The target was a bacterial BrnT family toxin: MEITEFEWDDNNIEHIAKHSVSSDEIEEVAFDDDPWIRKGRKDTRYMLGYTIAGRYLFVVYVLKDKGTARVITSMDMDEKTRKLYKRRGK

The starting binder was a nanobody, numbered sequentially along its chain: QLQLVESGGGLVQAGGSLRLSCTASGSLGNSGWFRQGPGKEREFVAYIRSSDGSTYYADSVKGRFTISRDNAKNTLYLQMNSLKSEDTAVYYCAARDTSGGISRPVWGKGTRVTVSS

All structures and outcomes below were predicted by computation, and none was tested in the laboratory.

## Round 1: Y47K and I102Y

In the starting binder, Y47 hydrogen-bonded to target E28 and packed against E28 and I52, while I102 lay against target E5 and E7. With Y47K and I102Y, the predicted interface was far worse than that of the starting design, which remained the parent sequence, the best so far and the basis for the next round. The variant had no reliable pose on the target, and neither substitution could be blamed separately.

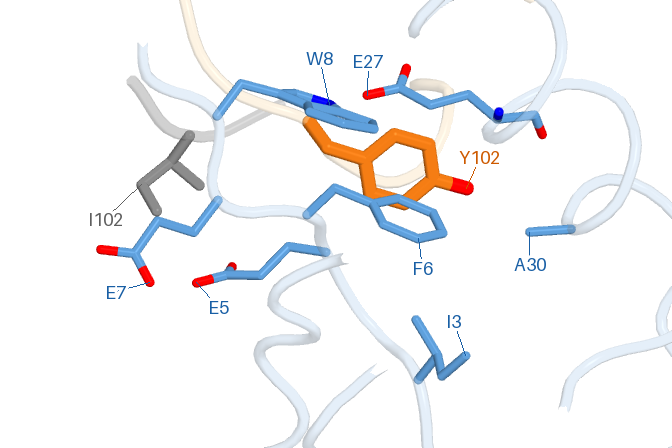
I102Y overlaid on the parent pose, with the old side chain gray, the new one orange and target residues, including E5 and E7, blue. Only one of the repeated predictions is pictured each time, with dashes for its possible hydrogen bonds; the discussion ignores those that don't recur across predictions.

## Round 2: Y47F and S103T

Y47F removed the hydroxyl that bonded to target E28. S103T altered a serine that paired with the backbone of target F6 and hydrogen-bonded to E27. The binder carrying both was predicted to fall far short of the parent sequence and was discarded. It could not be placed with confidence. A lost hydrogen bond or crowding by threonine's extra methyl group might have been responsible.

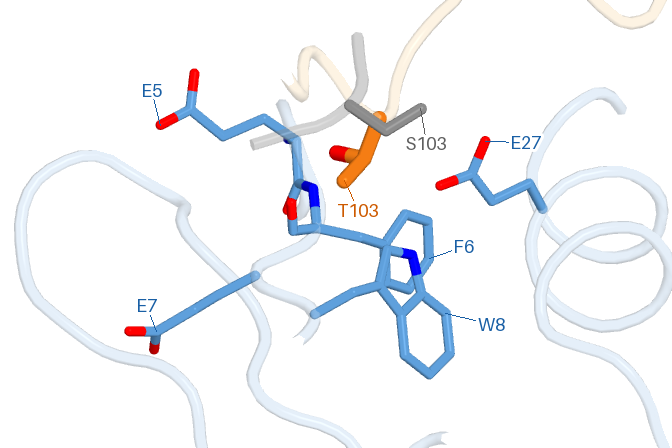
S103T overlaid on the parent pose, near target F6, W8 and E27.

## Round 3: Y47V and R49F

Y47V and R49F changed two partners of target E28, which took a hydrogen bond from Y47 and a salt bridge from R49. The predicted outcome was a large loss of binding, and the parent sequence stood. No convincing complex emerged, plausibly because two nonpolar side chains offered nothing to the glutamate's charge.

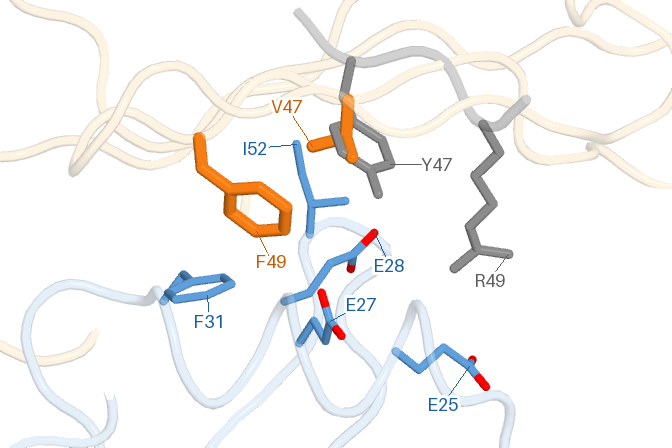
Y47V and R49F, with target E25, E28, F31 and I52.

## Round 4: Y47K and P105R

Y47K replaced the tyrosine on target E28 and I52, and P105R replaced a proline that only grazed target T4 and F31. With these substitutions made, binding was expected to be better, and the variant became the parent sequence.

K47 formed salt bridges with target E28 and D32 while still touching I52. R105 lay against target F31 and also bridged to D32, and binder R96 gained a hydrogen bond to target S23. Lysine and arginine carry a positive charge on a long hydrocarbon stem, which probably suited this mixture of acidic and hydrophobic residues. The gain belonged to the pair, although it cast suspicion on I102Y in round 1.

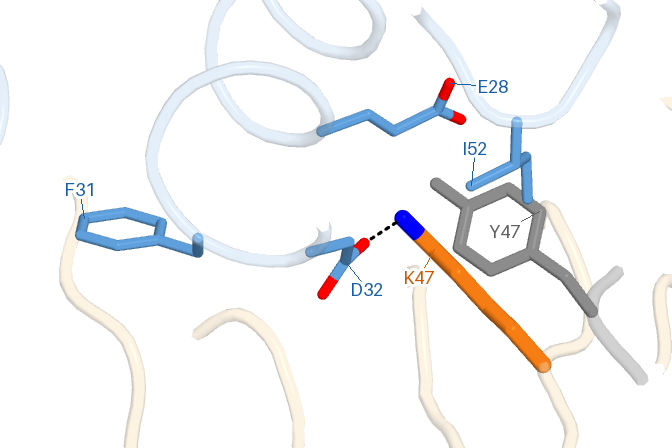
Y47K, with target E28, F31, D32 and I52.

## Round 5: D97Y

D97Y changed a binder aspartate that had no lasting contact with the target. The computed interface was worse than that of the parent sequence, so D97 stayed. The tyrosine found no steady partner either, but the binder shifted. Its R105 gained a hydrogen bond to the backbone of target F31, while Y56 lost target A53 and R96 lost target S23. D97 may have mattered indirectly, by shaping its loop.

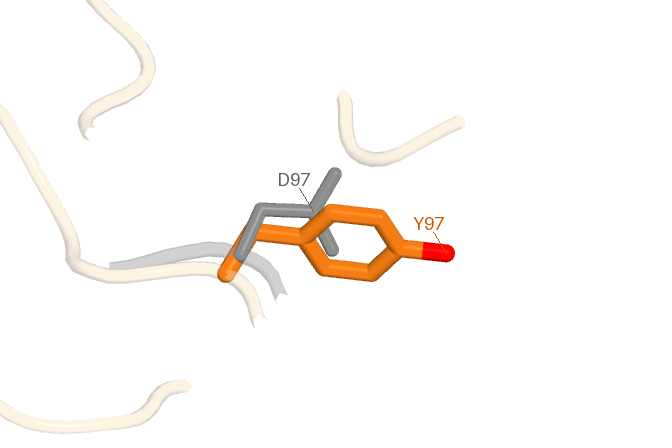
D97Y with the parent binder overlaid on the new pose, and no target residue near enough to draw.

## Round 6: R49Q and R105W

R49Q removed a salt bridge to target E28, and R105W replaced the arginine on target F31 and D32. This binder was predicted to underperform the parent sequence by a wide margin and was set aside. Its position on the target was uncertain. Giving up two positive charges beside an acidic surface was the likely cost, though their shares could not be separated.

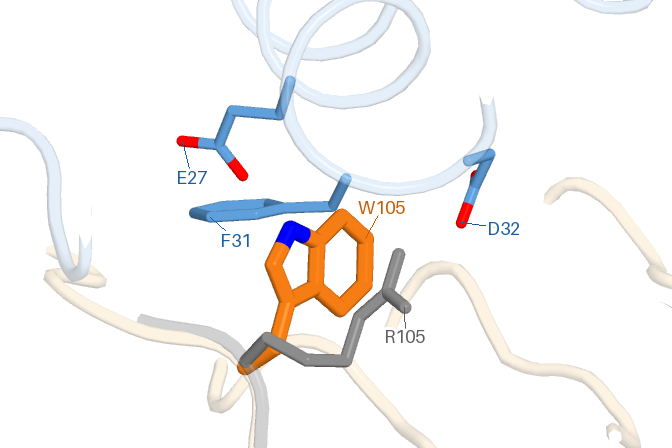
R105W overlaid on the parent pose, near target E27, F31 and D32.

## Round 7: G101A

G101A added a methyl group to a residue whose backbone hydrogen-bonded to that of target W8. The modelled outcome was a large loss of binding, and glycine was kept. This small change alone left no dependable pose. Glycine can adopt backbone angles that are unfavorable for other residues, and the loop may have needed that freedom to meet W8 without strain.

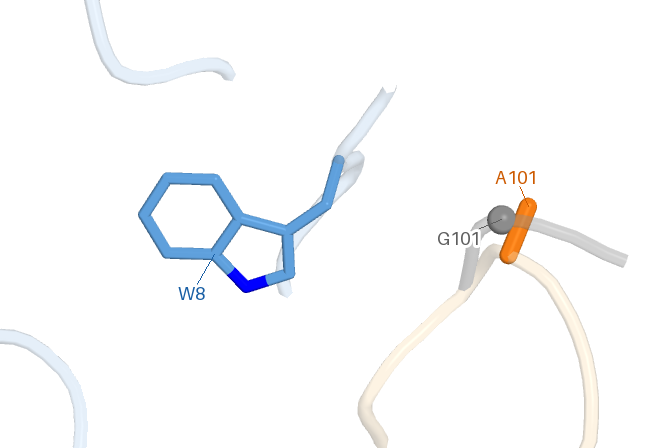
G101A beside target W8.

## Round 8: R96K and S103H

R96K changed an arginine that hydrogen-bonded to target S23, formed salt bridges with D24 and E27, and rested against E27. S103H changed the serine bonded to target F6 and E27. With both made, binding was expected to be far poorer, and neither was retained. No trustworthy arrangement was found. Since lysine preserved the charge, the bulky histidine seemed the likelier cause, but it was not tested alone.

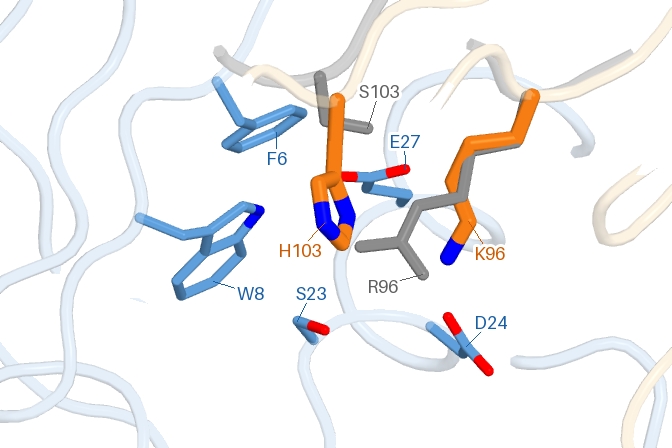
R96K and S103H overlaid on the parent pose, near target F6, S23, D24 and E27.

## Round 9: Y56L

Y56L replaced an aromatic ring that covered target I52 and A53. The predicted interface was far worse than that of the parent sequence, which was kept. Leucine still reached I52 but no longer A53, and elsewhere binder R104 lost its salt bridge to target E5. Hydrophobicity alone was apparently insufficient, and the patch seemed to favor tyrosine's broader face.

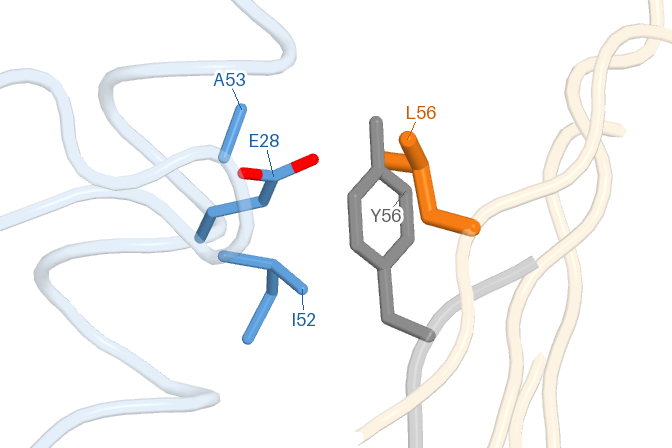
Y56L, with target E28, I52 and A53.

## Round 10: K47N

K47N exchanged the lysine that bridged target E28 and D32 and touched I52 for a short, neutral amide. The resulting binder was predicted to bind far less well than the parent sequence, so K47 remained. The variant had no well-defined pose. This single substitution indicated that lysine mattered in its own right, probably through both its charge and its reach.

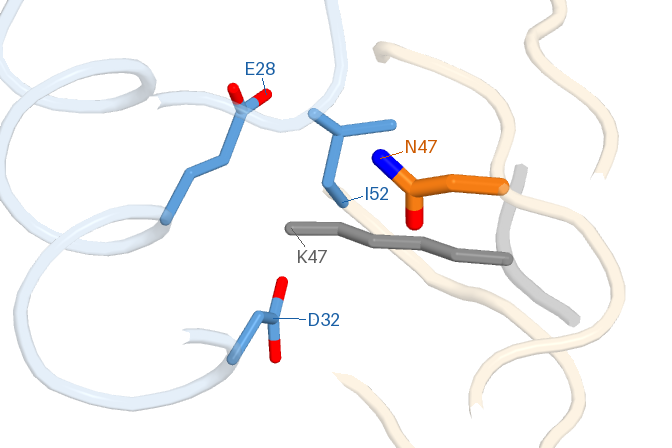
K47N, with target E28, D32 and I52.

## Round 11: R96S

R96S removed the arginine that engaged target S23, D24 and E27. The predicted outcome was no real change in binding, and the parent sequence kept R96. Serine hydrogen-bonded to target E27, while binder K47 lost touch with target I52. The arginine's salt bridges apparently added little overall, perhaps because ordering and desolvating a long, charged side chain offset their benefit.

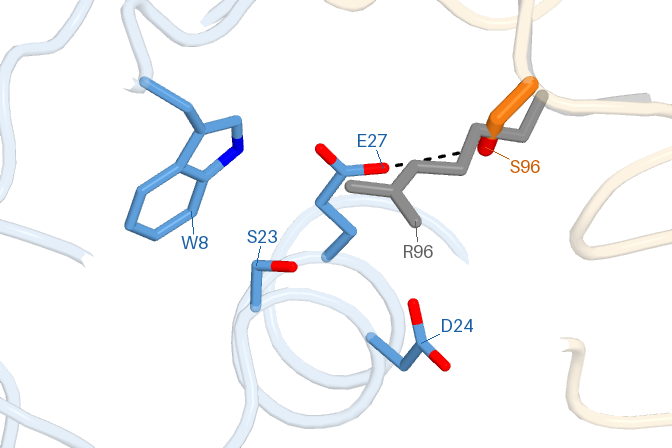
R96S, with target W8, S23, D24 and E27.

## Round 12: Y56R

Y56R put a positive charge in place of the ring on target I52 and A53. With this substitution, binding was expected to be much poorer, and tyrosine stayed. The binder could not be positioned reliably. Although much of the site was acidic, these two target residues were nonpolar and probably made poor partners for arginine.

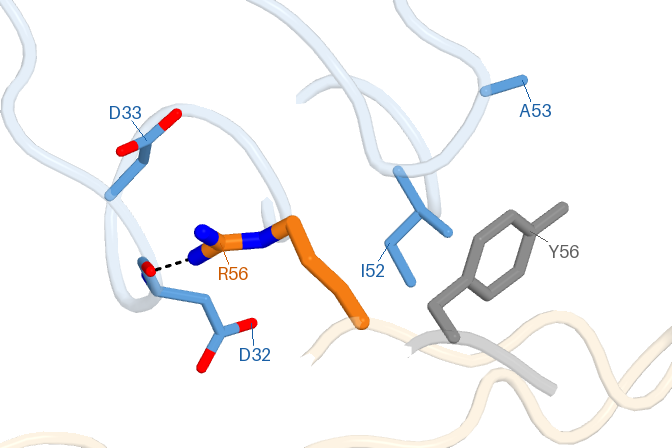
Y56R, with target D32, D33, I52 and A53.

## Round 13: N30S

N30S shortened an asparagine that had hydrogen-bonded to target D24 in the starting design but now only brushed D24 and E28. The computed interface was better than that of the parent sequence, and S30 was carried forward. Serine restored the hydrogen bond to D24, and binder R96 gained packing against target S23. The smaller side chain may have fitted the available distance more comfortably.

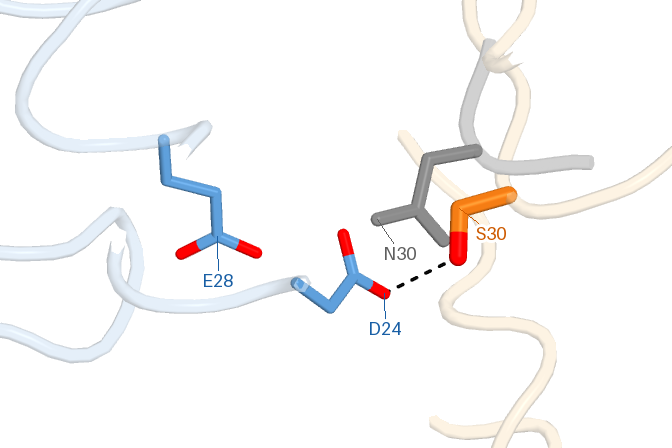
N30S, with target D24 and E28.

## Round 14: R96N

R96N replaced an arginine that now packed against target S23 and E27, with a hydrogen bond to the former and a salt bridge to the latter. The binder carrying it was predicted to outperform the parent sequence and took its place.

N96 hydrogen-bonded to target E27. Elsewhere, binder S51 gained a hydrogen bond to target D24, and K47 lost its contact with target I52. As in round 11, a neutral partner for E27 seemed sufficient. Asparagine may have had a more suitable reach than serine, although the two were tried in different parent sequences.

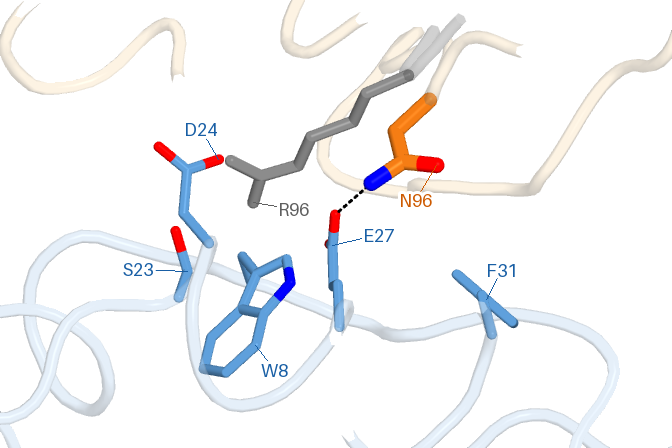
R96N, with target S23, D24, E27 and F31.

## Round 15: S30H and G101N

S30H enlarged the serine bonded to target D24, and G101N gave a side chain to the glycine paired with target W8. The predicted outcome was a large loss of binding, and both were rejected.

H30 bonded to the backbone of target D24 and packed against D24 and E27, while N101 kept the backbone bond and leaned on W8. Binder F34 and K47 moved their packing from target D32 and E28, respectively, to F31. K47 also gained a bond to the E28 backbone, and binder F44 lost target I52. The larger residues may have made local contacts at the expense of the wider fit.

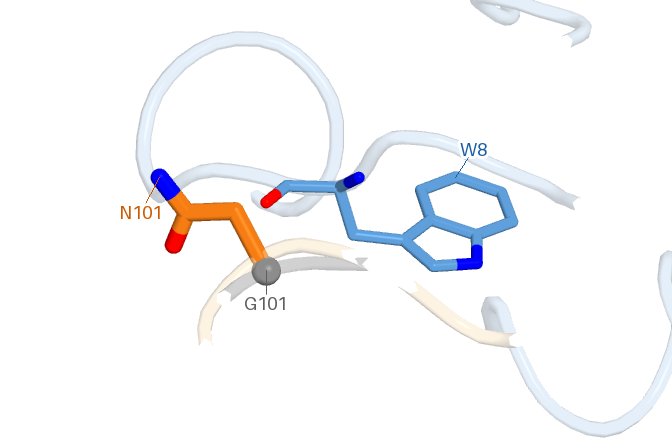
G101N beside target W8.

## Round 16: Y56F and R105I

Y56F took the hydroxyl from the ring on target I52 and A53, and R105I replaced the arginine on target F31 and D32. With both made, binding was expected to be far poorer, and the parent sequence was unchanged. No credible pose resulted. Isoleucine's inability to form the D32 salt bridge offered one explanation, but a role for the tyrosine hydroxyl could not be excluded.

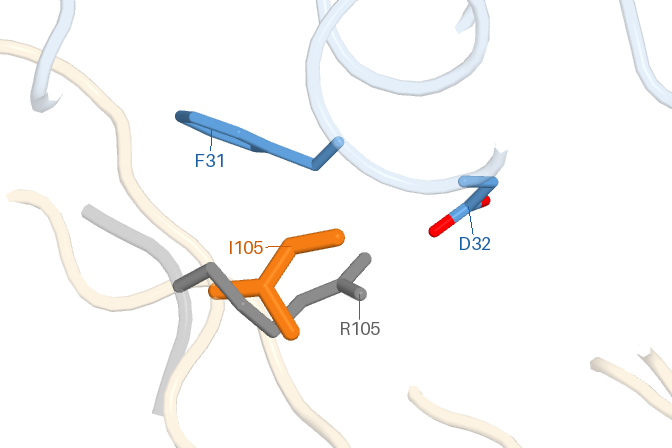
R105I overlaid on the parent pose, near target F31 and D32.

## Round 17: G101H and S103F

G101H and S103F placed rings at the two binder positions that paired with the target backbone at W8 and F6. The predicted interface was far worse than that of the parent sequence, and the pair was dropped. The variant's placement was unresolved. Added bulk probably hindered the backbone pairing, and phenylalanine could not supply serine's hydrogen bond to target E27.

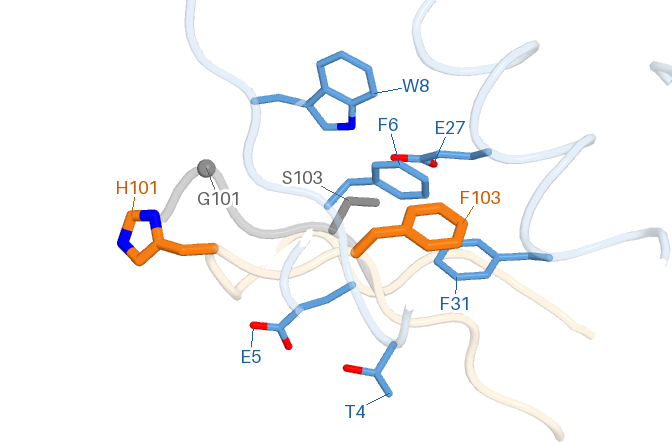
G101H and S103F overlaid on the parent pose, near target F6, W8, E27 and F31.

## What the predictions favored

The best design came from round 14 and carried N30S, Y47K, R96N and P105R. It had a confidently modelled interface and was predicted to bind far better than the starting nanobody.

Its sequence was: QLQLVESGGGLVQAGGSLRLSCTASGSLGSSGWFRQGPGKEREFVAKIRSSDGSTYYADSVKGRFTISRDNAKNTLYLQMNSLKSEDTAVYYCAANDTSGGISRRVWGKGTRVTVSS

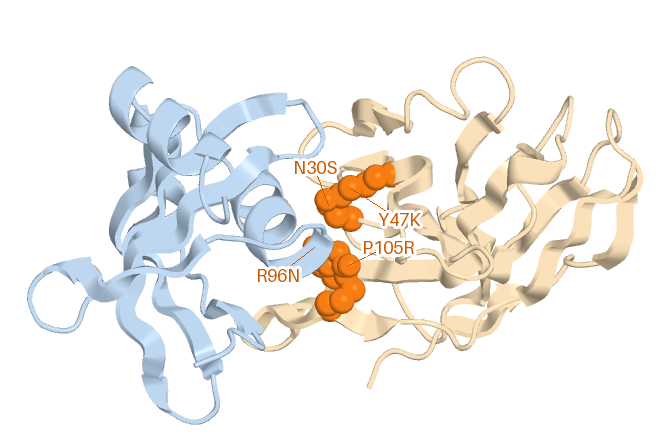
The final complex, with the target pale blue, the binder pale orange and the side chains changed from the start as orange spheres.

The predictions favored long, positive side chains facing target E28 and D32. Binder K47 bridged both, R49 paired with E28, and R105 reached D32 while lying against F31. Near target D24 and E27, they favored small, neutral hydrogen-bonding residues: binder S30, S51 and the backbone of S50 met D24, while N96 and S103 met E27.

Along target E5 to W8, the preferred binder loop paired backbone to backbone through G101 and S103, with I102 packed against E5 and E7 and R104 bridging to E5. Aromatic binder residues completed the interface, with Y56 over target I52 and A53, F44 on I52 and F34 on D32, although the two phenylalanines were never varied.

The clearest things to avoid, each tested alone, were even a small side chain at binder position 101, a short neutral residue at 47, and leucine or arginine at 56. Enlarging 102 or 103 and removing the charge at 49 or 105 also looked unfavorable, but that evidence came only from paired substitutions.